Changing a nanobody against a sponge dynein heavy chain

The starting design was a nanobody whose CDR3 lay across a helical surface of dynein axonemal heavy chain 10-like isoform X1 from Dysidea avara, possibly a single domain of that protein. All structures and binding effects described here were computed, not measured.

Target sequence: MQLEDNLEGLFADLKRPPDTLEDLKFVLSVIANIRATSLTVELKYRDIRERYRTLVMYDVQVPEEELKLSDGLEQMWLDLFKEAKMVDHSLVTEEEVHNNNL

Starting nanobody: QVQLVESGGGLVQAGGSLRLSCAVSGRTSAVNFVGWFRQAPGKEREFVAGIDWSGGSIYVADSAKGRFTISRDNAKNSVYLQMDSLKPEDTALYYCAAIAILDPTGPGNPYLYIYWGQGTQVTVSS

The predicted pose of the binder on its target:
């Protein structure tokens, strides 16, 4: 299971419109997972980067798209974390509106 | 999108066995960990067992140790829960659930799981 695929999936899941209670619960679980796993993700992308750096150091042929991906994982995570914060903020506003419709 | 479909539930006598299956489909590369939860009426959802999709590490709750075995079949994108020596207190709705990235503190918090199946009923008669 590649880290890039995990992060792309989380990005897509964050964008689900929270139109129903089930959609809201789903998006909140995505946000919770992103927040809970930041250290694990950081260790993973640092390890991936170090492995690719080592291959290049020893002149092992590595496809250019894999090098670009390994270098881009940190920024992809930072963008995902930022997006999760923004979505979380907007959901709190929607939850307050729902609660005020007695 | 990731879909989870449970099967294998049913009615069984105490001391009997059932095998639950969870078929994972869709964006399966986005899944890193699959776990089984159960919920009895009036109780909270409880972790039963889980397995790491790539590395094969297994987690089993204390209530299930020695009785339940979790396994996976990568060719079928499926996870199995073999339940032996069933007791009436094992009666519950059993859910398959998945997360993209496992929390470092362990697999037991249902609020961190993103993808859920509809559940399969297990009923153990005395």
């Amino acid at each position: 299971m590649q880290l890039e695929d995990n992060l792309e999936g989380l990005f897509a899941d964050l964008k689900r419109p929270p139109d129903t209670l089930e959609d809201l619960k789903f998006v909140l679980s995505v946000i919770a997972n992103i927040r809970a796993t930041s250290l694990t993700v950081e260790l993973k992308y640092r390890d991936i980067r170090e492995r690719y750096r080592t291959l290049v150091m020893y002149d092992v042929q590595v496809p250019e798209e894999e090098l670009k991906l390994s270098d881009g994982l940190e920024q992809m995570w930072l963008d995902l974390f930022k997006e999760a914060k923004m979505v979380d903020h907007s959901l709190v506003t929607e939850e307050e509106v729902h609660n005020n419709n007695l | 999108q990731v879909q989870l479909v449970e099967s294998g539930g049913g009615l069984v006598q105490a001391g009997g066995s059932l095998r639950l299956s969870c078929a994972v489909s869709g964006r399966t590369s986005a899944v890193n960990f699959v776990g089984w939860f159960r919920q009895a009426p009036g109780k909270e959802r409880e972790f039963v067992a889980g397995i790491d999709w790539s590395g094969g590490s297994i987690y089993v709750a204390d209530s299930a140790k020695g009785r339940f075995t979790i396994s996976r079949d990568n060719a079928k994108n499926s996870v199995y829960l073999q339940m032996d020596s069933l007791k009436p207190e094992d009666t519950a709705l059993y859910y398959c659930a998945a997360i993209a990235i496992l929390d470092p503190t362990g697999p037991g918090n249902p609020y961190l799981y993103i993808y859920w199946g509809q559940g399969t009923q297990v009923t153990v008669s005395s």

Numbering is sequential along each chain, not an antibody scheme, and residues are the binder's unless labelled as the target's. In CDR1, Ser29 rested on target Asp5, and the Ala30 backbone hydrogen-bonded to target Asn6. In CDR3, Ala100 sat on target Leu10, while Ile101 lay against target Thr37 and Val41 and made a backbone hydrogen bond to target Asn33. Leu112 covered target Ala32 and Ala36, and Ile114 met target Phe26, Val30 and Asn33. Tyr115 leaned on target Phe26 and Asp13, hydrogen-bonding to the latter. Each candidate was compared with the incumbent, the best design up to that point.

The first candidate, Tyr111→His + Ile114→Phe, was expected to hurt binding. Tyr111 had only grazed target Ser29 and Ala32, whereas Ile114 had been seated on a largely hydrophobic patch. A phenyl ring may have been too bulky there, but the model could not place this candidate reliably.

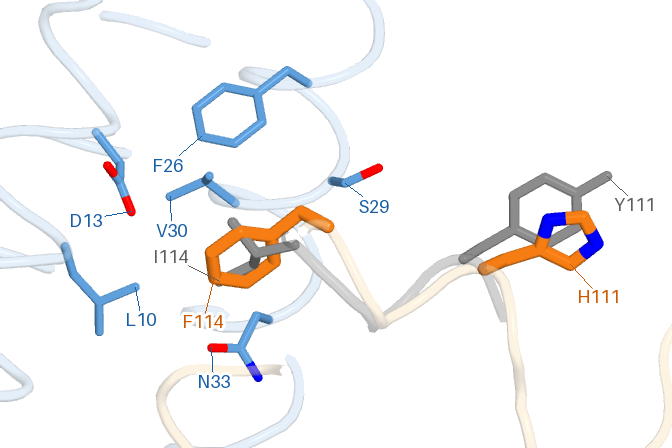
Ile114→Phe and Tyr111→His near target Phe26, Ser29, Val30 and Asn33, with old side chains gray, new ones orange and target residues blue. In every panel, a dashed line is a polar contact in that particular model; some don't hold up in repeat predictions, and the text doesn't count them.

Ser54→Val + Tyr113→Thr + Ile114→Tyr was predicted to diminish binding sharply. Ser54, in CDR2, had no consistent target contact, and Tyr113 merely brushed target Ser29. That made the ring at 114 the natural suspect, though no dependable pose emerged to confirm it.

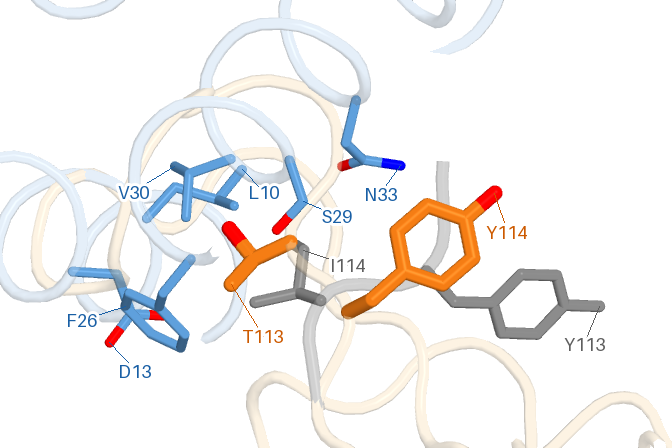
Ile114→Tyr and Tyr113→Thr, overlaid on the earlier pose, near target Phe26, Ser29 and Val30.

With Val31→Ile + Ala100→Gln, the nanobody was less likely to bind, by the model. Val31 had hardly reached target Asn6, while Ala100 had offered target Leu10 a small nonpolar surface. A long polar side chain might suit that leucine poorly, but the new arrangement was uncertain.

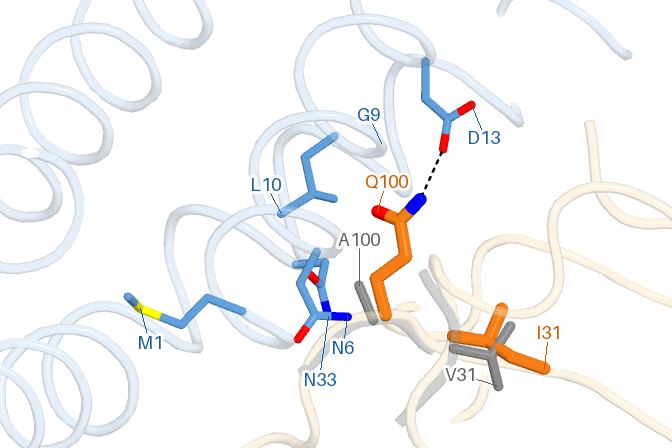
Ala100→Gln and Val31→Ile near target Asn6, Leu10 and Asp13.

Ile99→Val + Leu102→Ile + Tyr115→Gly was expected to hurt badly. The first two changes were conservative, at residues just skimming target Asn33 (Ile99) or Thr37 and Thr40 (Leu102). Glycine removed the side chain that met target Asp13 and Phe26 and may have loosened the loop. No trustworthy pose resulted.

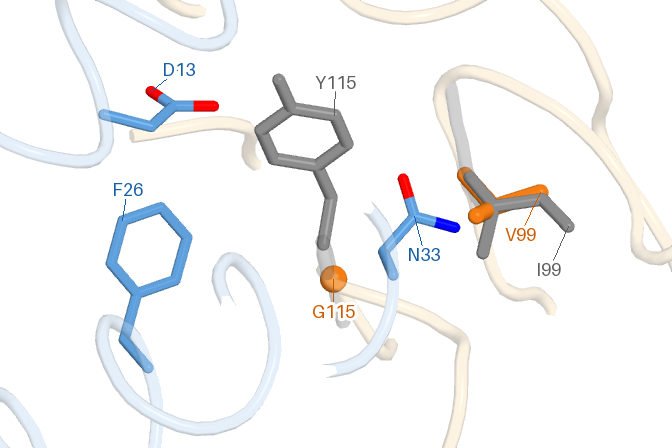
Tyr115→Gly and Ile99→Val near target Asp13, Phe26 and Asn33.

For Ser29→Gln + Leu102→Ile + Ile114→Val, predicted binding diminished. The changes lengthened the side chain beside target Asp5, moved a branch at the interface edge and trimmed the residue on target Phe26 and Val30. With the placement unresolved, none could be singled out.

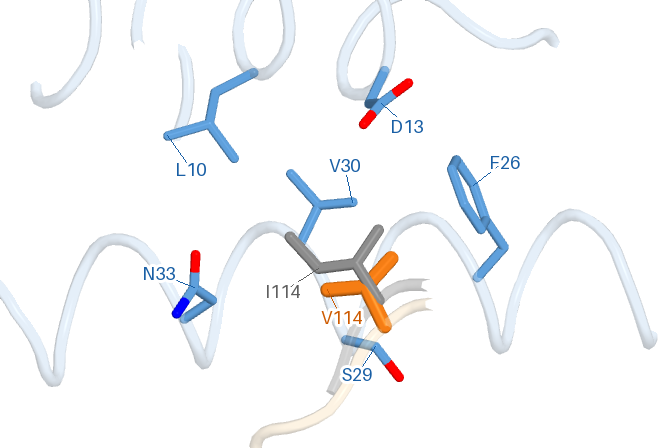
Ile114→Val near target Phe26, Val30 and Asn33.

Ser54→Phe + Tyr113→Ser + Ile114→Ser left the design far less likely to bind, by the model, and without a clear pose. Of the original residues, only Ile114 had substantial target contact. Serine would probably cover the greasy target Phe26 and Val30 poorly, although losing Tyr113 could also have mattered.

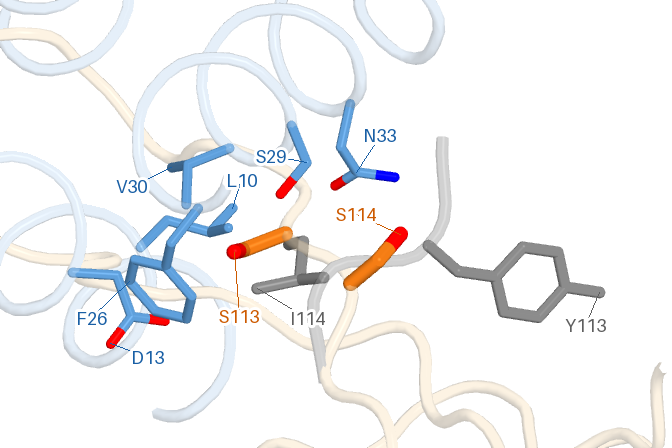
Ile114→Ser and Tyr113→Ser, superimposed on the earlier pose, near target Phe26, Ser29 and Val30.

Ser29→Asp + Ile101→Tyr was expected to hurt. Aspartate put a negative charge where serine had touched target Asp5, and tyrosine put a large ring where isoleucine had met target Thr37 and Val41. Repulsion and crowding were both plausible, but the docking was too uncertain to tell.

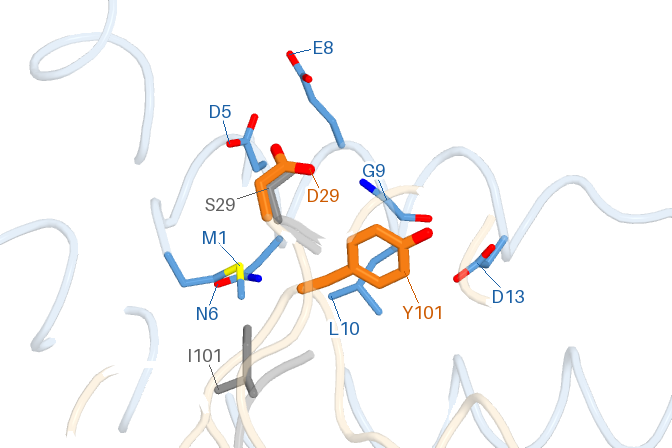
Ile101→Tyr and Ser29→Asp, laid onto the earlier pose, near target Asp5, Asn6, Glu8 and Leu10.

The model predicted diminished binding for Ala100→Thr + Leu112→Gln and found no convincing pose. Both changes brought polar groups to nonpolar contacts, with target Leu10 and with target Ala32 and Ala36 respectively. Burying such groups without a partner is usually costly.

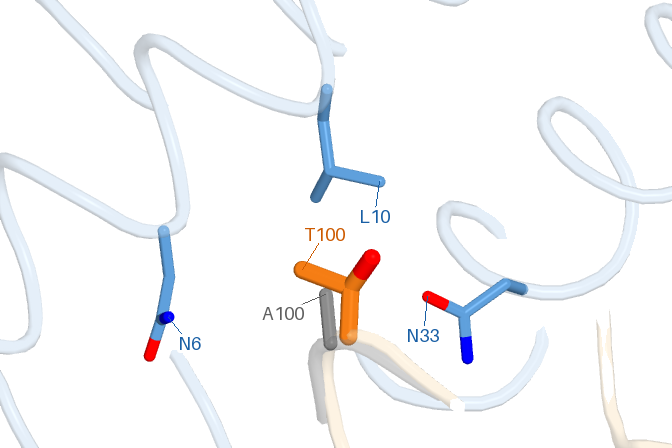
Ala100→Thr near target Asn6, Leu10 and Asn33.

Leu112→Ile alone was expected to hurt. Leucine had lain over target Ala32 and Ala36, and its isomer could not be positioned with confidence. Since size and hydrophobicity hardly changed, shape probably mattered: isoleucine branches closer to the backbone.

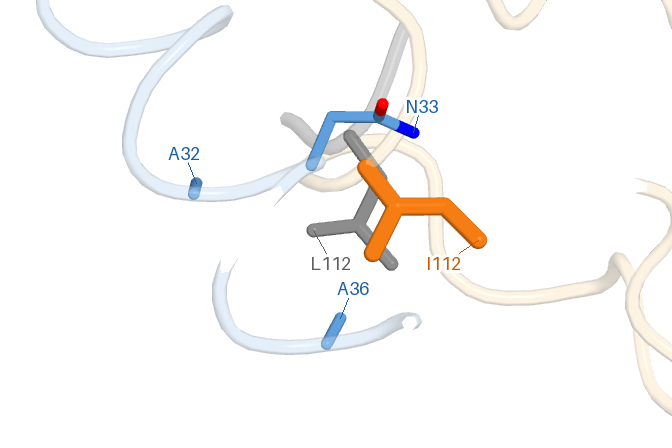
Leu112→Ile near target Ala32, Asn33 and Ala36.

Ile101→Leu was predicted to boost binding and became the incumbent. Leucine kept the contacts with target Thr37 and Val41 and the backbone hydrogen bond to target Asn33, and also reached target Asn6 and Leu10. Branching farther out apparently let it bridge these two stretches of helix.

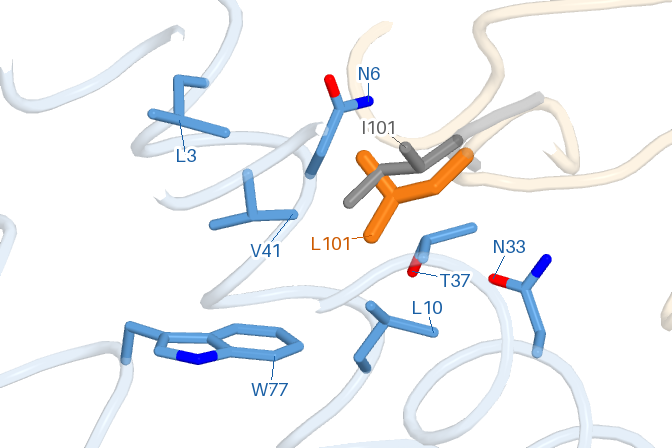
Ile101→Leu among target Asn6, Leu10, Asn33, Thr37, Val41 and Trp77.

Asn32→Ala + Leu102→Phe + Ile114→Pro was expected to help and was carried forward. Ala32, in CDR1, still grazed target Asn6 but no longer Lys44, while Phe102 skimmed target Thr40 as well as Thr37. Pro114 stayed on target Phe26 and Val30, trading Asn33 for Ser29.

Nearby, Ile99 settled against target Asn33, Leu101 exchanged target Asn6 for Trp77, and the Tyr111 backbone gained a hydrogen bond to target Ser29. Proline's compact, rigid ring may have held the loop in a better shape, but the three changes were never separated.

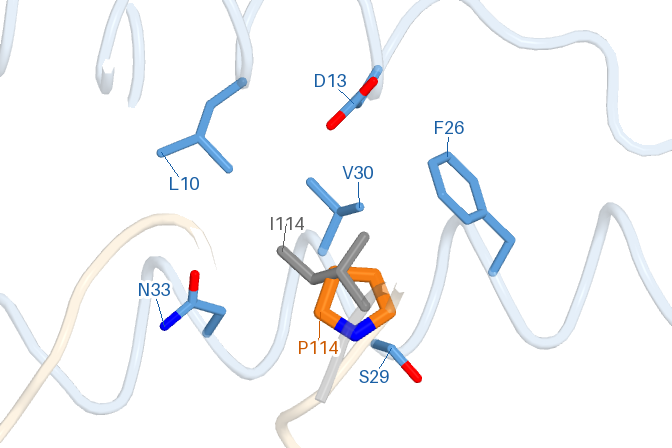
Ile114→Pro near target Phe26, Ser29, Val30 and Asn33.

Leu101→Arg + Leu112→Ile made the design much less likely to bind, by the model, with no stable placement. Arginine brought a long charged side chain to the mostly nonpolar site formed by target Leu10, Thr37, Val41 and Trp77. That seemed a poor match, though Leu112→Ile had already been unfavorable alone.

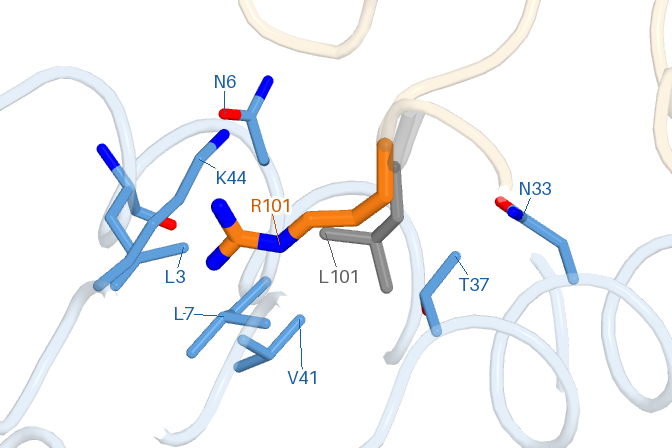
Leu101→Arg, overlaid on the earlier pose, near target Leu3, Leu7, Thr37, Val41 and Lys44.

Ile99→Ser + Phe102→Met + Tyr113→Phe was predicted to diminish binding greatly. Ser99 only just reached target Asn33, which isoleucine had pressed against. Met102 brushed only target Thr37, Phe113 still grazed target Ser29, and Pro104 gained contact with target Thr37. These modest shifts did not explain so large a drop.

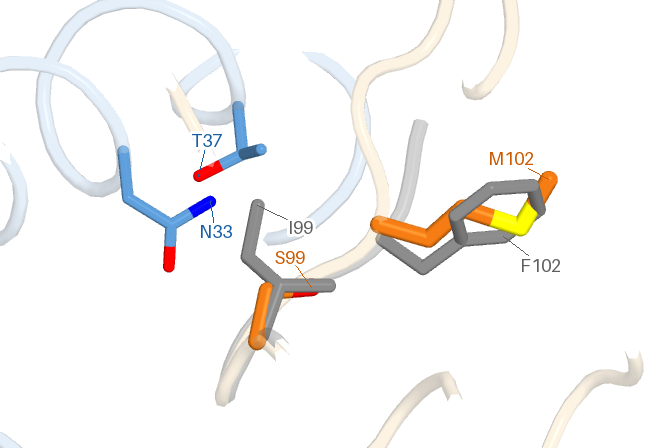
Ile99→Ser and Phe102→Met near target Asn33 and Thr37.

Heavy harm was expected from Arg27→Ala + Leu101→Phe + Tyr115→Trp. Alanine removed the incumbent's salt bridge between CDR1 and target Glu8. Phenylalanine may have overfilled the leucine's site, and tryptophan enlarged the residue beside target Asp13 and Phe26. No reliable structure was available to apportion the loss.

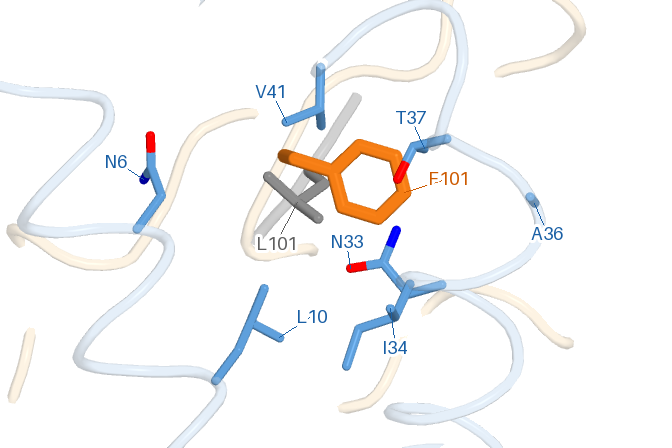
Leu101→Phe, superimposed on the earlier pose, near target Leu10, Asn33, Thr37 and Val41.

Asp103→Tyr + Tyr111→Phe was far less likely to bind, by the model, and its pose was indeterminate. Asp103 had only skirted target Ala36, Thr37 and Thr40, and Tyr111 had bonded to target Ser29 through its backbone, which phenylalanine shares. The contacts left the result unexplained.

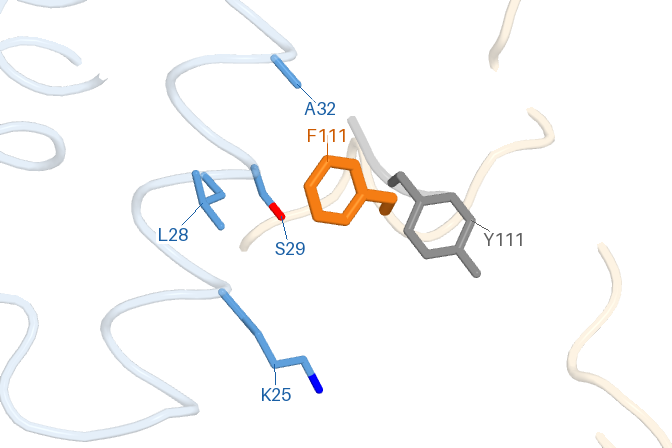
Tyr111→Phe near target Lys25, Leu28, Ser29 and Ala32.

Ala100→Trp + Leu112→Val was predicted to diminish binding. Tryptophan kept target Leu10, spread onto target Gly9 and Asp13, and hydrogen-bonded to Asp13 and, through its backbone, to target Asn6. The shorter Val112 held target Ala32 but lost Ala36. Ala30 replaced binder Ser29 against target Asp5, and Pro114 left target Ser29. The new contacts may have come at the expense of the overall fit.

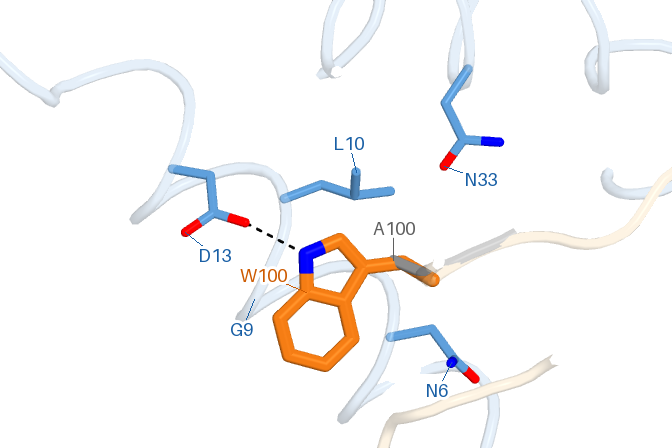
Ala100→Trp near target Asn6, Gly9, Leu10 and Asp13.

Ala30→Ser was expected to make little difference, so the incumbent stayed. The hydrogen bond to target Asn6 survived, as it came from the backbone, and the added hydroxyl found no evident partner.

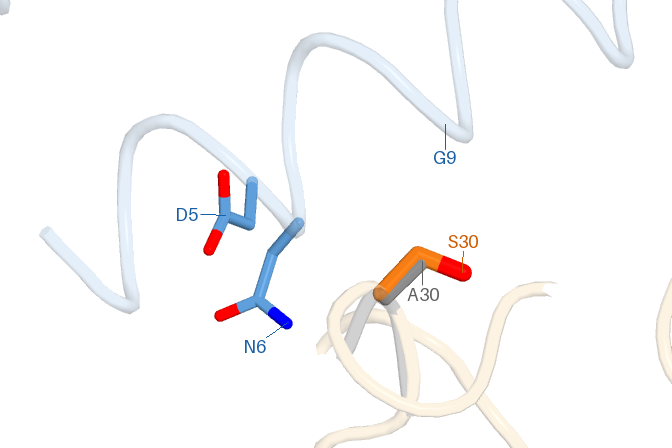
Ala30→Ser near target Asp5, Asn6 and Gly9.

Tyr111→Glu + Tyr115→Asn was predicted to boost binding and became the incumbent. Glu111 kept the backbone hydrogen bond to target Ser29. Asn115 gave up tyrosine's hydrogen bond to target Asp13 and only lightly touched target Phe26. The contacts did not account for the gain, and neither change was isolated, but the two tyrosines appeared dispensable here.

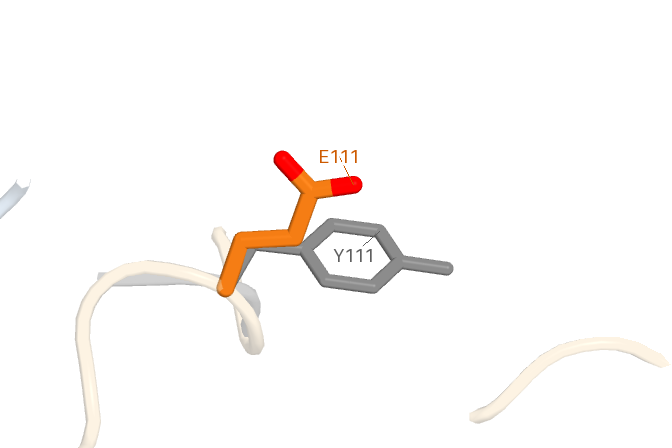
Tyr111→Glu, with no target residue near enough to be drawn.

By the model, Ala100→Gln alone made binding less likely. Glutamine preserved alanine's contact with target Leu10 and its backbone hydrogen bond to target Asn6, and added a hydrogen bond to target Asp13. That bond perhaps failed to repay the cost of confining a larger, more flexible side chain.

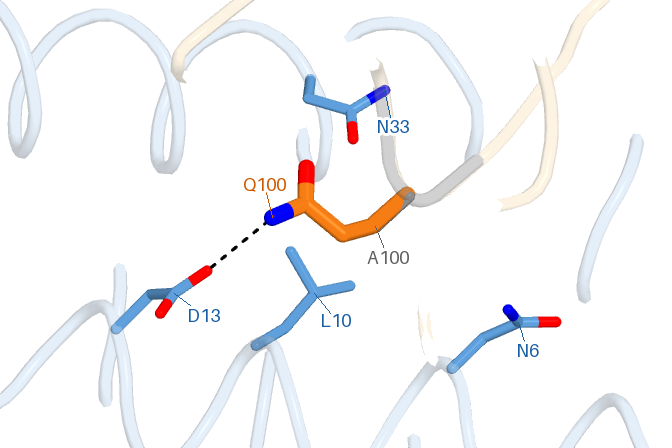
Ala100→Gln near target Asn6, Leu10, Asp13 and Asn33.

The best design overall carried Asn32→Ala + Ile101→Leu + Leu102→Phe + Tyr111→Glu + Ile114→Pro + Tyr115→Asn. It was far more likely to bind than the start, by the model, although its predicted interface was only moderately confident.

Final nanobody: QVQLVESGGGLVQAGGSLRLSCAVSGRTSAVAFVGWFRQAPGKEREFVAGIDWSGGSIYVADSAKGRFTISRDNAKNSVYLQMDSLKPEDTALYYCAAIALFDPTGPGNPELYPNWGQGTQVTVSS

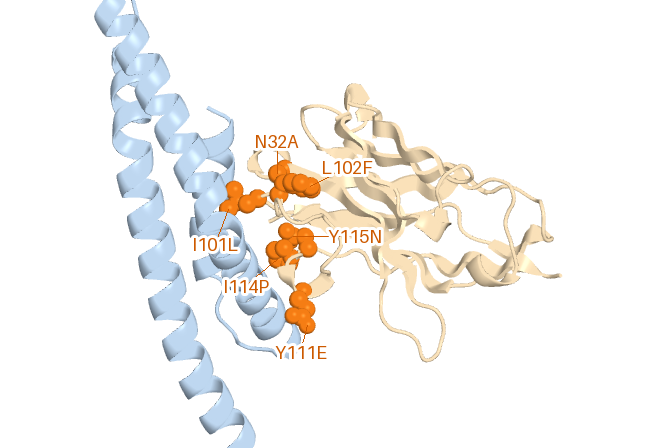
The whole final complex, with the target pale blue, the binder pale orange and side chains that differ from the start as orange spheres.

For this target, the predictions favored compact nonpolar side chains in CDR3: alanine at 100 on target Leu10, leucine at 101 among target Leu10, Thr37, Val41 and Trp77, and leucine at 112 over target Ala32 and Ala36. Each was supported by a single change. Proline at 114 on target Phe26 and Val30, and isoleucine at 99 on target Asn33, rested on combined changes only. The polar framework of the modelled interface was the salt bridge from Arg27 to target Glu8, plus backbone hydrogen bonds from 29 to target Gln2, 30 and 100 to target Asn6, 101 to target Asn33, and 111 to target Ser29.

The predictions disfavored glutamine at 100 and isoleucine at 112. Less certainly, since other changes accompanied them, they argued against aromatic rings at 100, 101 or 114, arginine at 101 and serine at 99 or 114. They gave no reason to chase target Asp13: both candidates that added a hydrogen bond to it fared worse, and the best design did without one.